# Editing a minibinder against a RelE/RelB-system antitoxin

How can a helical protein grip a surface where exposed β-strands lie beside a helix, and where acidic side chains surround a few nonpolar ones? That was the problem posed by this site on the antitoxin of a RelE/RelB toxin-antitoxin system from Bacillota.

Target sequence: MMSAVLNATDVRKDWGHFIDTVVRVRPQFVKRNRDRFAAVSIEHLRFLLSGYCFKMEYQQEDDGTFTGTLDVFDIAANAPTVEELKRELAKEAVEYANEYMEEFQLYFNAPNRKHHAPYVLNVLIQDDLEGVVGLLDA

Starting binder, 86 residues: MSDEELKREVIREGALFANRFVKRAIAEGGFSVEDKMREFSAKFASFRAEIRRRYADRDFMDDDDFDHHHHRLLLYARRFLEEALQ

Here is the predicted structure of the unmutated complex.
């Protein structure tokens, strides 16, 4: 590690200070024996993940409805309007992201799914569905 | 036509298939969601076979891609059918 690494026992003894530092000052690196992890504020994580947005494409169908797709997750939906289509695609993206997180080791280590991880995280750090819809607007 | 463009087109076609399936089921009424999910999976298998036949000399979607597509559309369709029964 090129940076200082805190002992988990010291972090536990002064938890409030650790939180304040992560949130207001800088990311922190922590170790427990051979295990290591990083703690990063949501503010910094949003910046780091800001480029992981989706390309939405759509077309109008003969019945007047719209069918659209998102890249990366290869998700599709159909809706009466483009606005409703965006919300449906966002809901599908959230559902996939939650499934990914519930079985993270399975998905992250699966063929062709590791590169989904930053998109999954970017979806899940949004405050609400409107935030996820914002990731579809390229 | 690139492999990525073909994959996107197949995924869009699958969504259209799922939408038509859901609309038909709702219009017929009197359905069990679980029975409809089994029916959806059977019809998706036919859709998958048609795509493989149509693009027999291409290699743009493997079994994992179709399984992912099937799973996403199955859950999508299920949500709409459950909502219709509320």
């Amino acid at each position: 590690m090129m940076s200082a690494v805190l002992n988990a026992t010291d972090v536990r003894k002064d938890w409030g200070h650790f939180i304040d530092t992560v949130v207001r000052v800088r990311p922190q690196f922590v170790k427990r024996n051979r295990d290591r992890f990083a703690a990063v504020s949501i503010e910094h994580l949003r910046f780091l993940l800001s480029g992981y947005c989706f390309k939405m494409e759509y077309q109008q169908e003969d019945d007047g409805t719209f069918t659209g797709t998102l890249d990366v997750f290869d998700i599709a939906a159909n809706a009466p309007t483009v606005e409703e289509l965006k919300r449906e695609l966002a809901k599908e993206a959230v559902e996939y992201a939650n499934e990914y997180m519930e079985e993270f080791q399975l998905y992250f280590n699966a063929p062709n799914r590791k590169h989904h991880a930053p998109y999954v995280l970017n979806v899940l750090i949004q405050d609400d569905l409107e935030g996820v819809v914002g990731l579809l607007d390229a | 036509m690139s492999d990525e463009e073909l994959k996107r087109e197949v995924i869009r076609e699958g969504a259209l298939f799922a939408n038509r399936f859901v609309k038909r089921a709702i219009a017929e009424g009197g359905f069990s969601v679980e029975d409809k999910m089994r029916e959806f999976s059977a019809k998706f298998a036919s859709f998958r076979a048609e795509i493989r036949r149509r693009y027999a000399d291409r290699d743009f979607m493997d079994d994992d891609d179709f399984d992912h597509h099937h799973h996403r559309l199955l859950l999508y369709a299920r949500r709409f059918l459950e909502e219709a029964l509320q």

All structures and binding outcomes here were computed predictions, and none was measured. Each variant was made from the best binder so far, called the parent, and compared with it. At the start, the binder's helix 1 lay across the target's strands, while its helix 3 ran between the strands and the target's helix.

## F80N

Owing to F80N, the modeled complex weakened. The helix 3 phenylalanine had only grazed target E88, and asparagine made no lasting contact. So small a change in contacts did not explain the loss, and the edit was dropped.

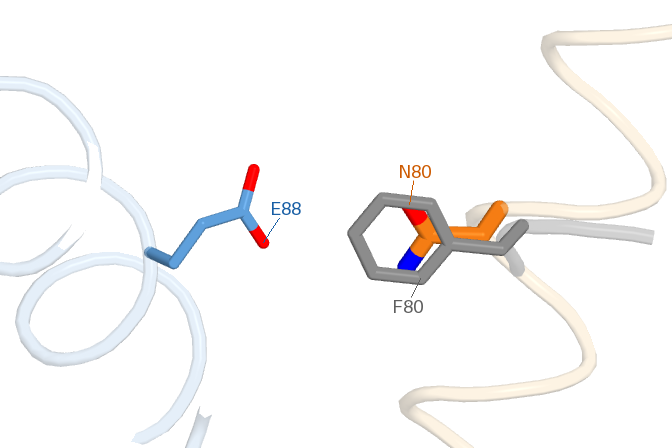
F80N near target E88, with the old side chain gray, the new one orange and the target blue. Only one of the repeated predictions is pictured each time, with dashes for its possible hydrogen bonds; some don't hold up in repeat predictions, and the text doesn't count them.

## R79M

The model suggested that R79M loosened binding. This helix 3 arginine had formed salt bridges with target E88 and E92, whereas methionine merely brushed E88. Those bridges probably outweighed any repulsion from nearby target K91. Arginine stayed.

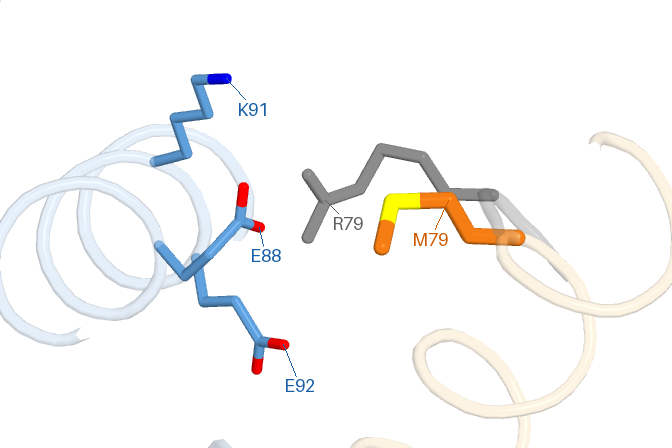
R79M with target E88, K91 and E92.

## A15Q/K23E

There was reason to expect that A15Q/K23E made binding far weaker. In helix 1, A15 had rested against target A76 and A77, and K23 had paired with target D63. The variant could not be placed reliably and was discarded. Crowding by glutamine and repulsion between acids were both plausible, but could not be separated.

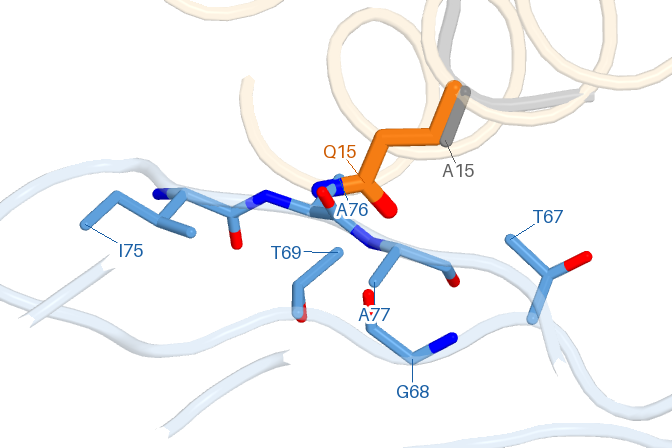
A15Q laid onto the parent's pose, near target T67, A76 and A77.

## R8Y/A15Y

The R8Y/A15Y variant showed reduced predicted binding. Binder position 8 traded a salt bridge with target E57 for packing against E57 and T69 and a hydrogen bond to Q59. Binder Y15 lay against target I75 and A76, where alanine had met A76 and A77. The ring may have been too bulky there, though either edit could have been responsible. Neither was kept.

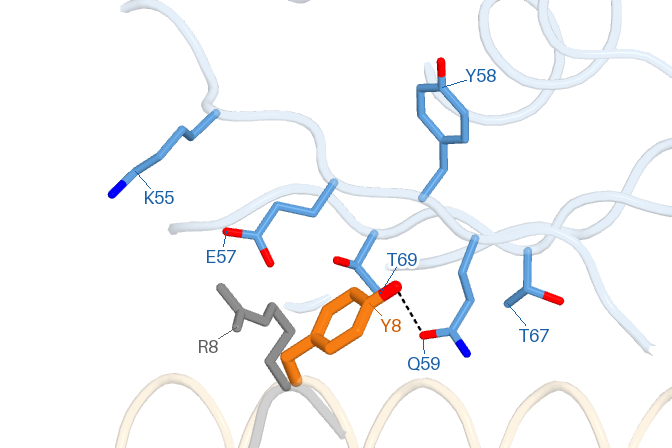
R8Y with target E57, Q59 and T69.

## A15D

With A15D, the predicted complex weakened sharply. No reliable placement emerged, and the parent stood. Aspartate presumably forced a charge against nonpolar target A76 and A77, on an already acidic surface. An edit at binder position 15 alone was thus enough to disrupt the model.

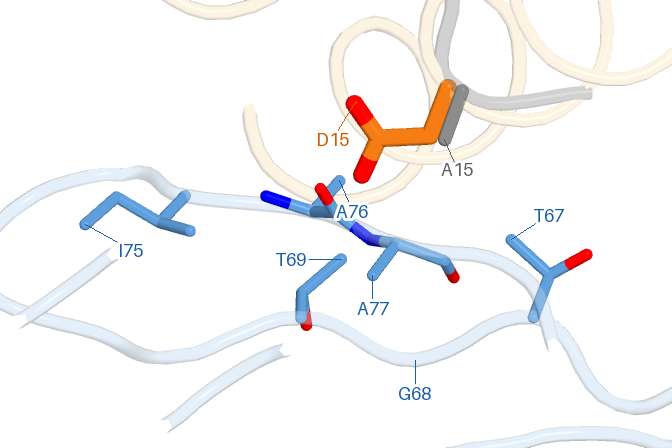
A15D laid onto the parent's pose, near target I75, A76 and A77.

## K7Y

The modeled complex indicated that K7Y loosened binding greatly. Tyrosine still reached from helix 1 to target D74, touching it and forming a hydrogen bond, but lysine's salt bridge was gone. A neutral donor was apparently a poor substitute for the positive charge, and lysine was retained.

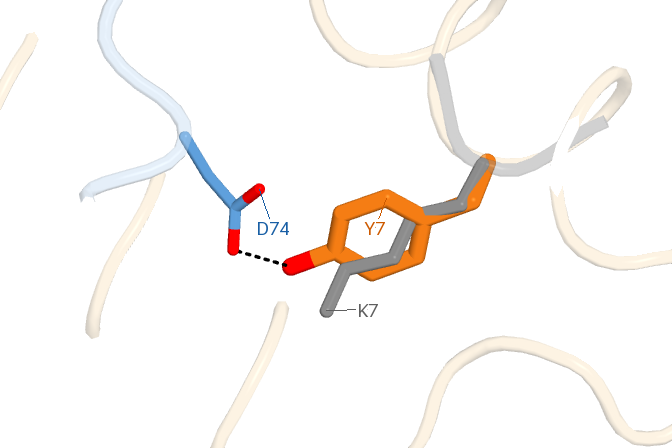
K7Y beside target D74.

## K36I/F80H

K36I/F80H was expected to make binding stronger, and became the parent. Histidine formed a hydrogen bond with target E88, which phenylalanine had only skimmed. Position 36, in helix 2, had no stable target contact before or after. Elsewhere, binder I11 gained contact with target A76, while binder K23 and H68 lost their bridge to target D63 and packing against target R113, respectively. The new hydrogen bond was a plausible cause, but neither edit was tested alone.

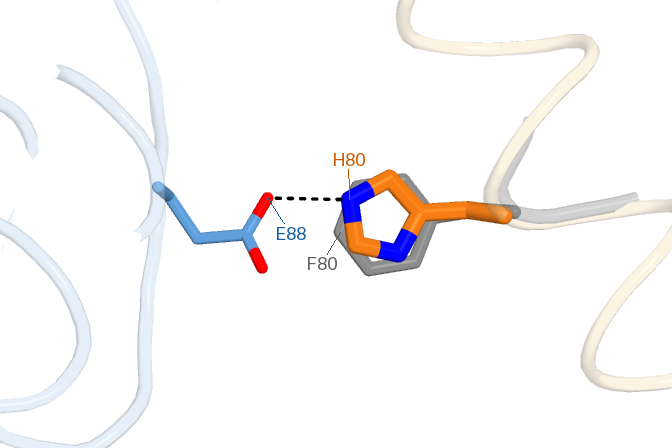
F80H beside target E88.

## N19S

The N19S variant showed improved binding in the model and was carried forward. In the parent, this helix 1 asparagine had simply leaned on target N78, and serine added a hydrogen bond. Binder I11 also lost contact with target T69. The short hydroxyl may have fitted this parent better, although asparagine had bonded to N78 in the starting design.

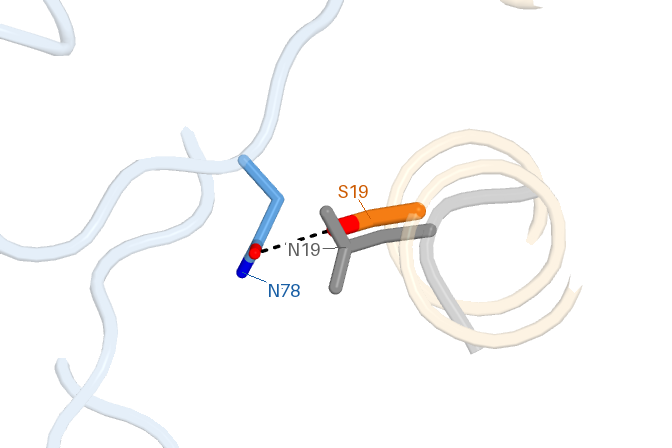
N19S beside target N78.

## A15G

As a result of A15G, the computed complex strengthened, giving a new parent. Glycine gave up alanine's packing against target A76 and A77, only lightly touching T67 and A76. Binder I11 shifted from target A76 back to T69, and binder R12 exchanged a hydrogen bond to target Q59 for a salt bridge with E61. Binder D65 also came near the like-charged target D74. Removing the methyl may have let helix 1 settle against the strands, consistent with the losses in every variant carrying a larger residue here.

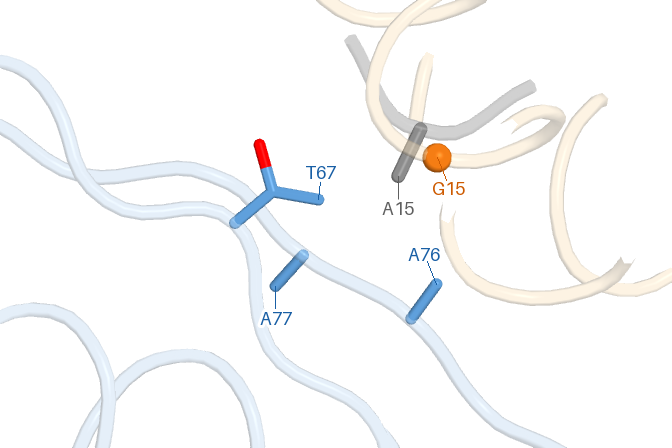
A15G with target T67, A76 and A77.

## R12M

The model suggested that R12M left binding about the same. Methionine lost the bridge to target E61 but spread over E57, Y58, Q59, T67 and T69. In helix 3, H71 and Y76 lost hydrogen bonds to target E99 and the N78 backbone. Wider packing seemed to offset the polar losses, and the parent was kept.

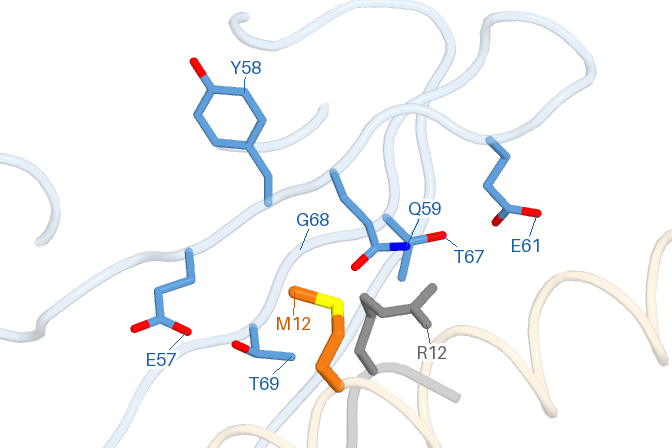
R12M with target E57, Y58, Q59, E61, T67 and T69.

## I11H

There were grounds to expect that I11H made binding weaker. Isoleucine had covered target T69 and D74 from helix 1, but histidine touched only D74, and binder K7 lost its salt bridge to that residue. The polar ring probably disturbed both the packing and its neighbor's charge pair. It was not adopted.

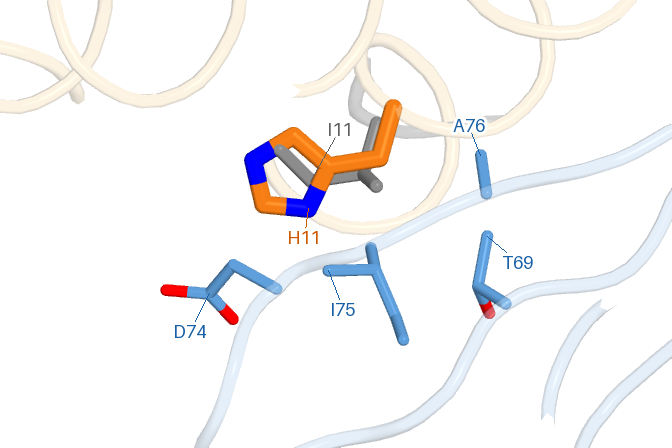
I11H with target T69 and D74.

## H68F

The H68F variant showed essentially unchanged predicted binding, so histidine remained. Phenylalanine kept this helix 3 position against target Y96 and R113 but could not hydrogen-bond to R113 or the F73 backbone. Ring packing may have mattered more than those bonds, or a new bond from binder K23 to target N78 may have compensated.

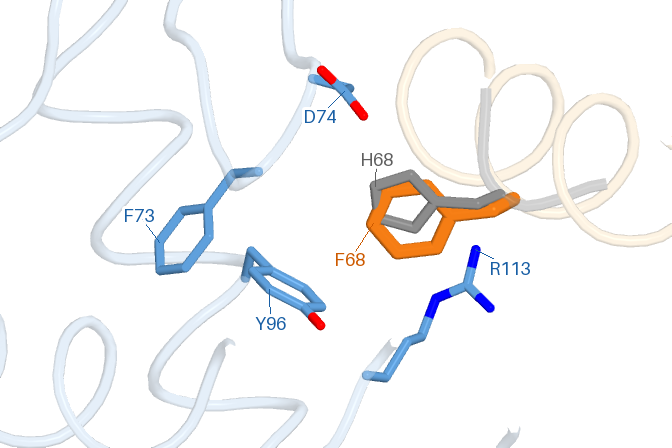
H68F with target F73, Y96 and R113.

## R8Y

With R8Y alone, the modeled complex held much as before, and the parent stood. Arginine had bonded to target T69 and the K55 backbone while lying against E57 and D71. Tyrosine instead bonded to target Q59 and covered E57 and T69. This even trade pointed to A15Y as the likelier liability in R8Y/A15Y, although the parent had since changed.

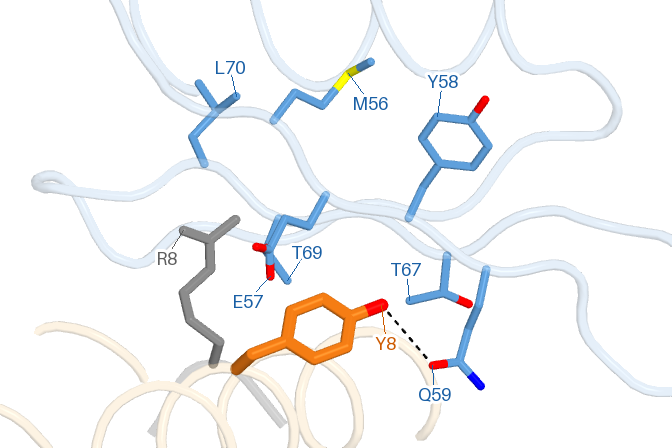
R8Y with target E57, Q59 and T69.

## Y76E/R79K

The modeled complex suggested that Y76E/R79K loosened binding. In helix 3, Y76 had contacted target A77 and E92 and bonded to the N78 backbone. Glutamate instead put a negative charge near target E88, E92 and E95. Binder R79 had bridged all three acids in this parent, while lysine reached only E95, and binder H80 lost its bond to target E88. Repulsion and lost bridges could each have contributed, and both edits were dropped.

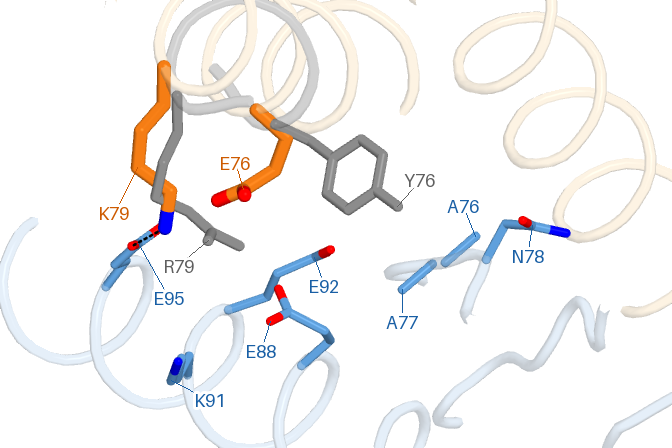
Y76E/R79K with target A77, N78, E88, E92 and E95.

## L16F

L16F was expected to make binding neither stronger nor weaker. The larger side chain extended this helix 1 contact from target E61 to D63 and T67, while binder H68 lost packing against target R113. A ring laid over polar residues apparently offered little, and leucine stayed.

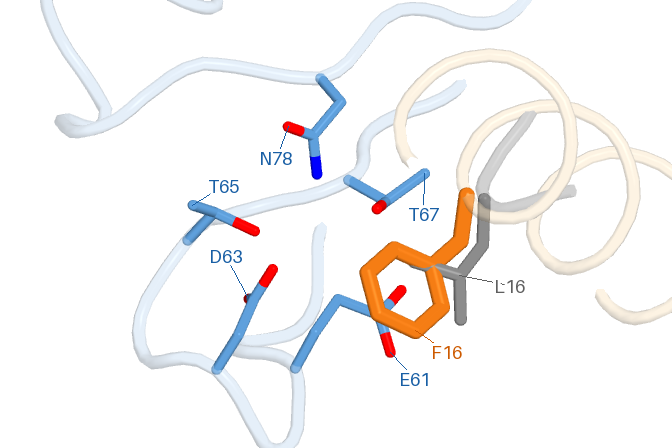
L16F with target E61, D63 and T67.

## I11S

The I11S variant showed reduced computed binding and was set aside. Serine only brushed target T69, D74, I75 and A76. Binder H69 gained packing against target D74, but binder K7 again lost its bridge there. Serine seemed too small and polar to replace isoleucine.

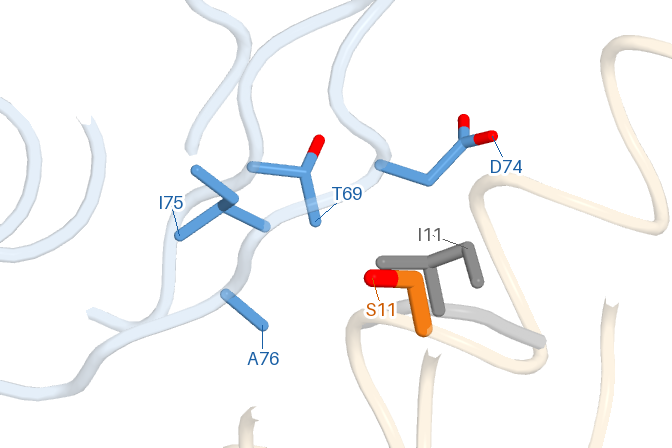
I11S with target T69, D74, I75 and A76.

## I11K

Owing to I11K, the predicted complex weakened. Lysine made its own salt bridge with target D74, but the contact with target T69 and the bridge from binder K7 both disappeared. A new pairing of binder D65 with target R113 did not rescue it. All three replacements suggested that isoleucine, which was retained, supplied nonpolar packing while leaving K7 in position.

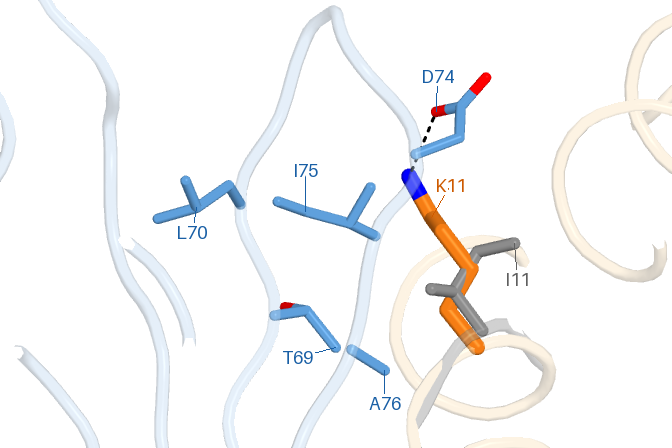
I11K with target T69 and D74.

## S19N

The model indicated that the reversion S19N did not appreciably change binding. Both residues now touched and hydrogen-bonded to target N78. Serine stayed, but its earlier advantage appeared to depend on the surrounding sequence.

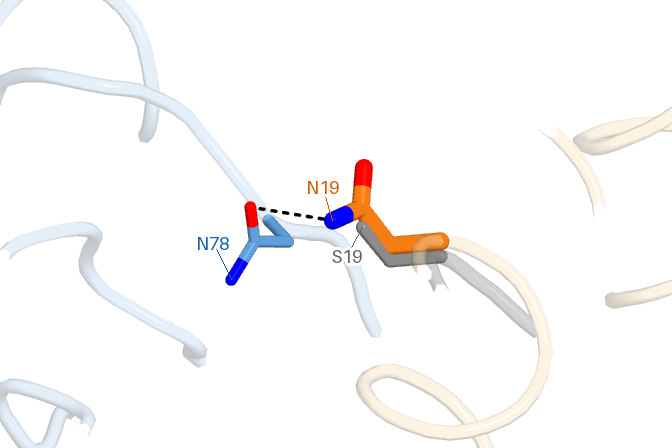
S19N beside target N78.

## H69L

There was reason to expect that H69L made binding stronger, and it was kept. Both residues at this helix 3 position only grazed target D74. Binder R79 gained packing against target K91, and binder H68 lost packing against target R113, but each shift had also occurred without any improvement. The contacts left this gain unexplained.

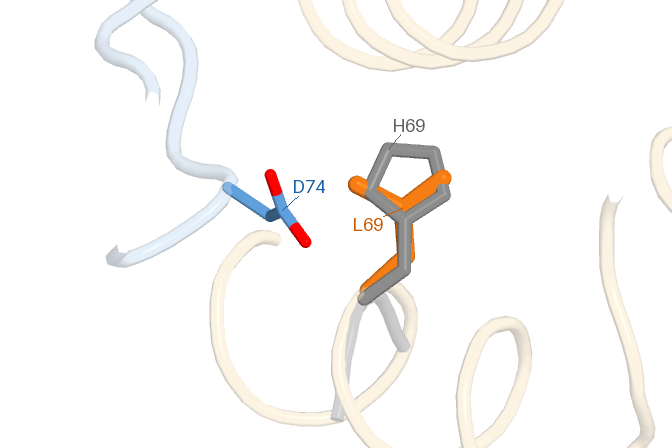
H69L near target D74.

## What this target wants from a binder

The best design carried A15G/N19S/K36I/H69L/F80H. It was predicted to bind far better than the start, with a confidently modeled interface.

Final binder: MSDEELKREVIREGGLFASRFVKRAIAEGGFSVEDIMREFSAKFASFRAEIRRRYADRDFMDDDDFDHLHHRLLLYARRHLEEALQ

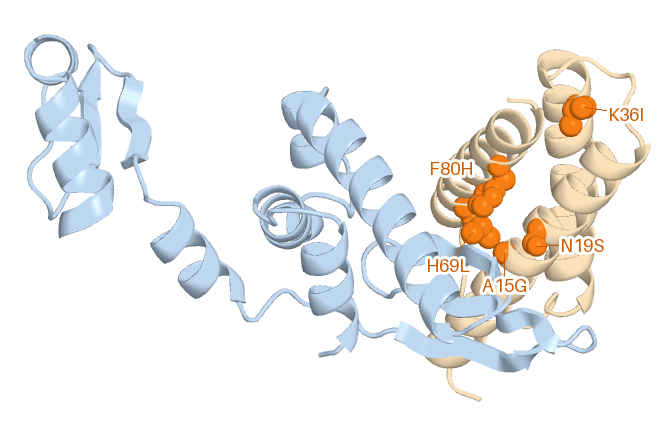
The final complex, with the target pale blue, the binder pale orange and side chains that differ from the start as orange spheres.

On binder helix 1, the predictions favored a positive K7 against target D74, a nonpolar I11 over target T69 and D74, and minimal bulk at position 15, where glycine did best. Serine or asparagine at binder position 19 could bond to target N78. Binder positions 8, 12 and 16 tolerated tyrosine, methionine and phenylalanine, respectively.

On helix 3, they favored R79 against the target's glutamates and accepted either ring tried at position 68. Binder Y76 and H80 supplied hydrogen bonds, though support for each came from paired edits, and L69 helped for unclear reasons. Binder H71 and R72 engaged target E99 but were never varied.

The predictions argued against bulk or negative charge at binder position 15, polar replacements for I11, asparagine at 80, neutralizing K7 or R79, and probably any acid facing the glutamates of the target's helix.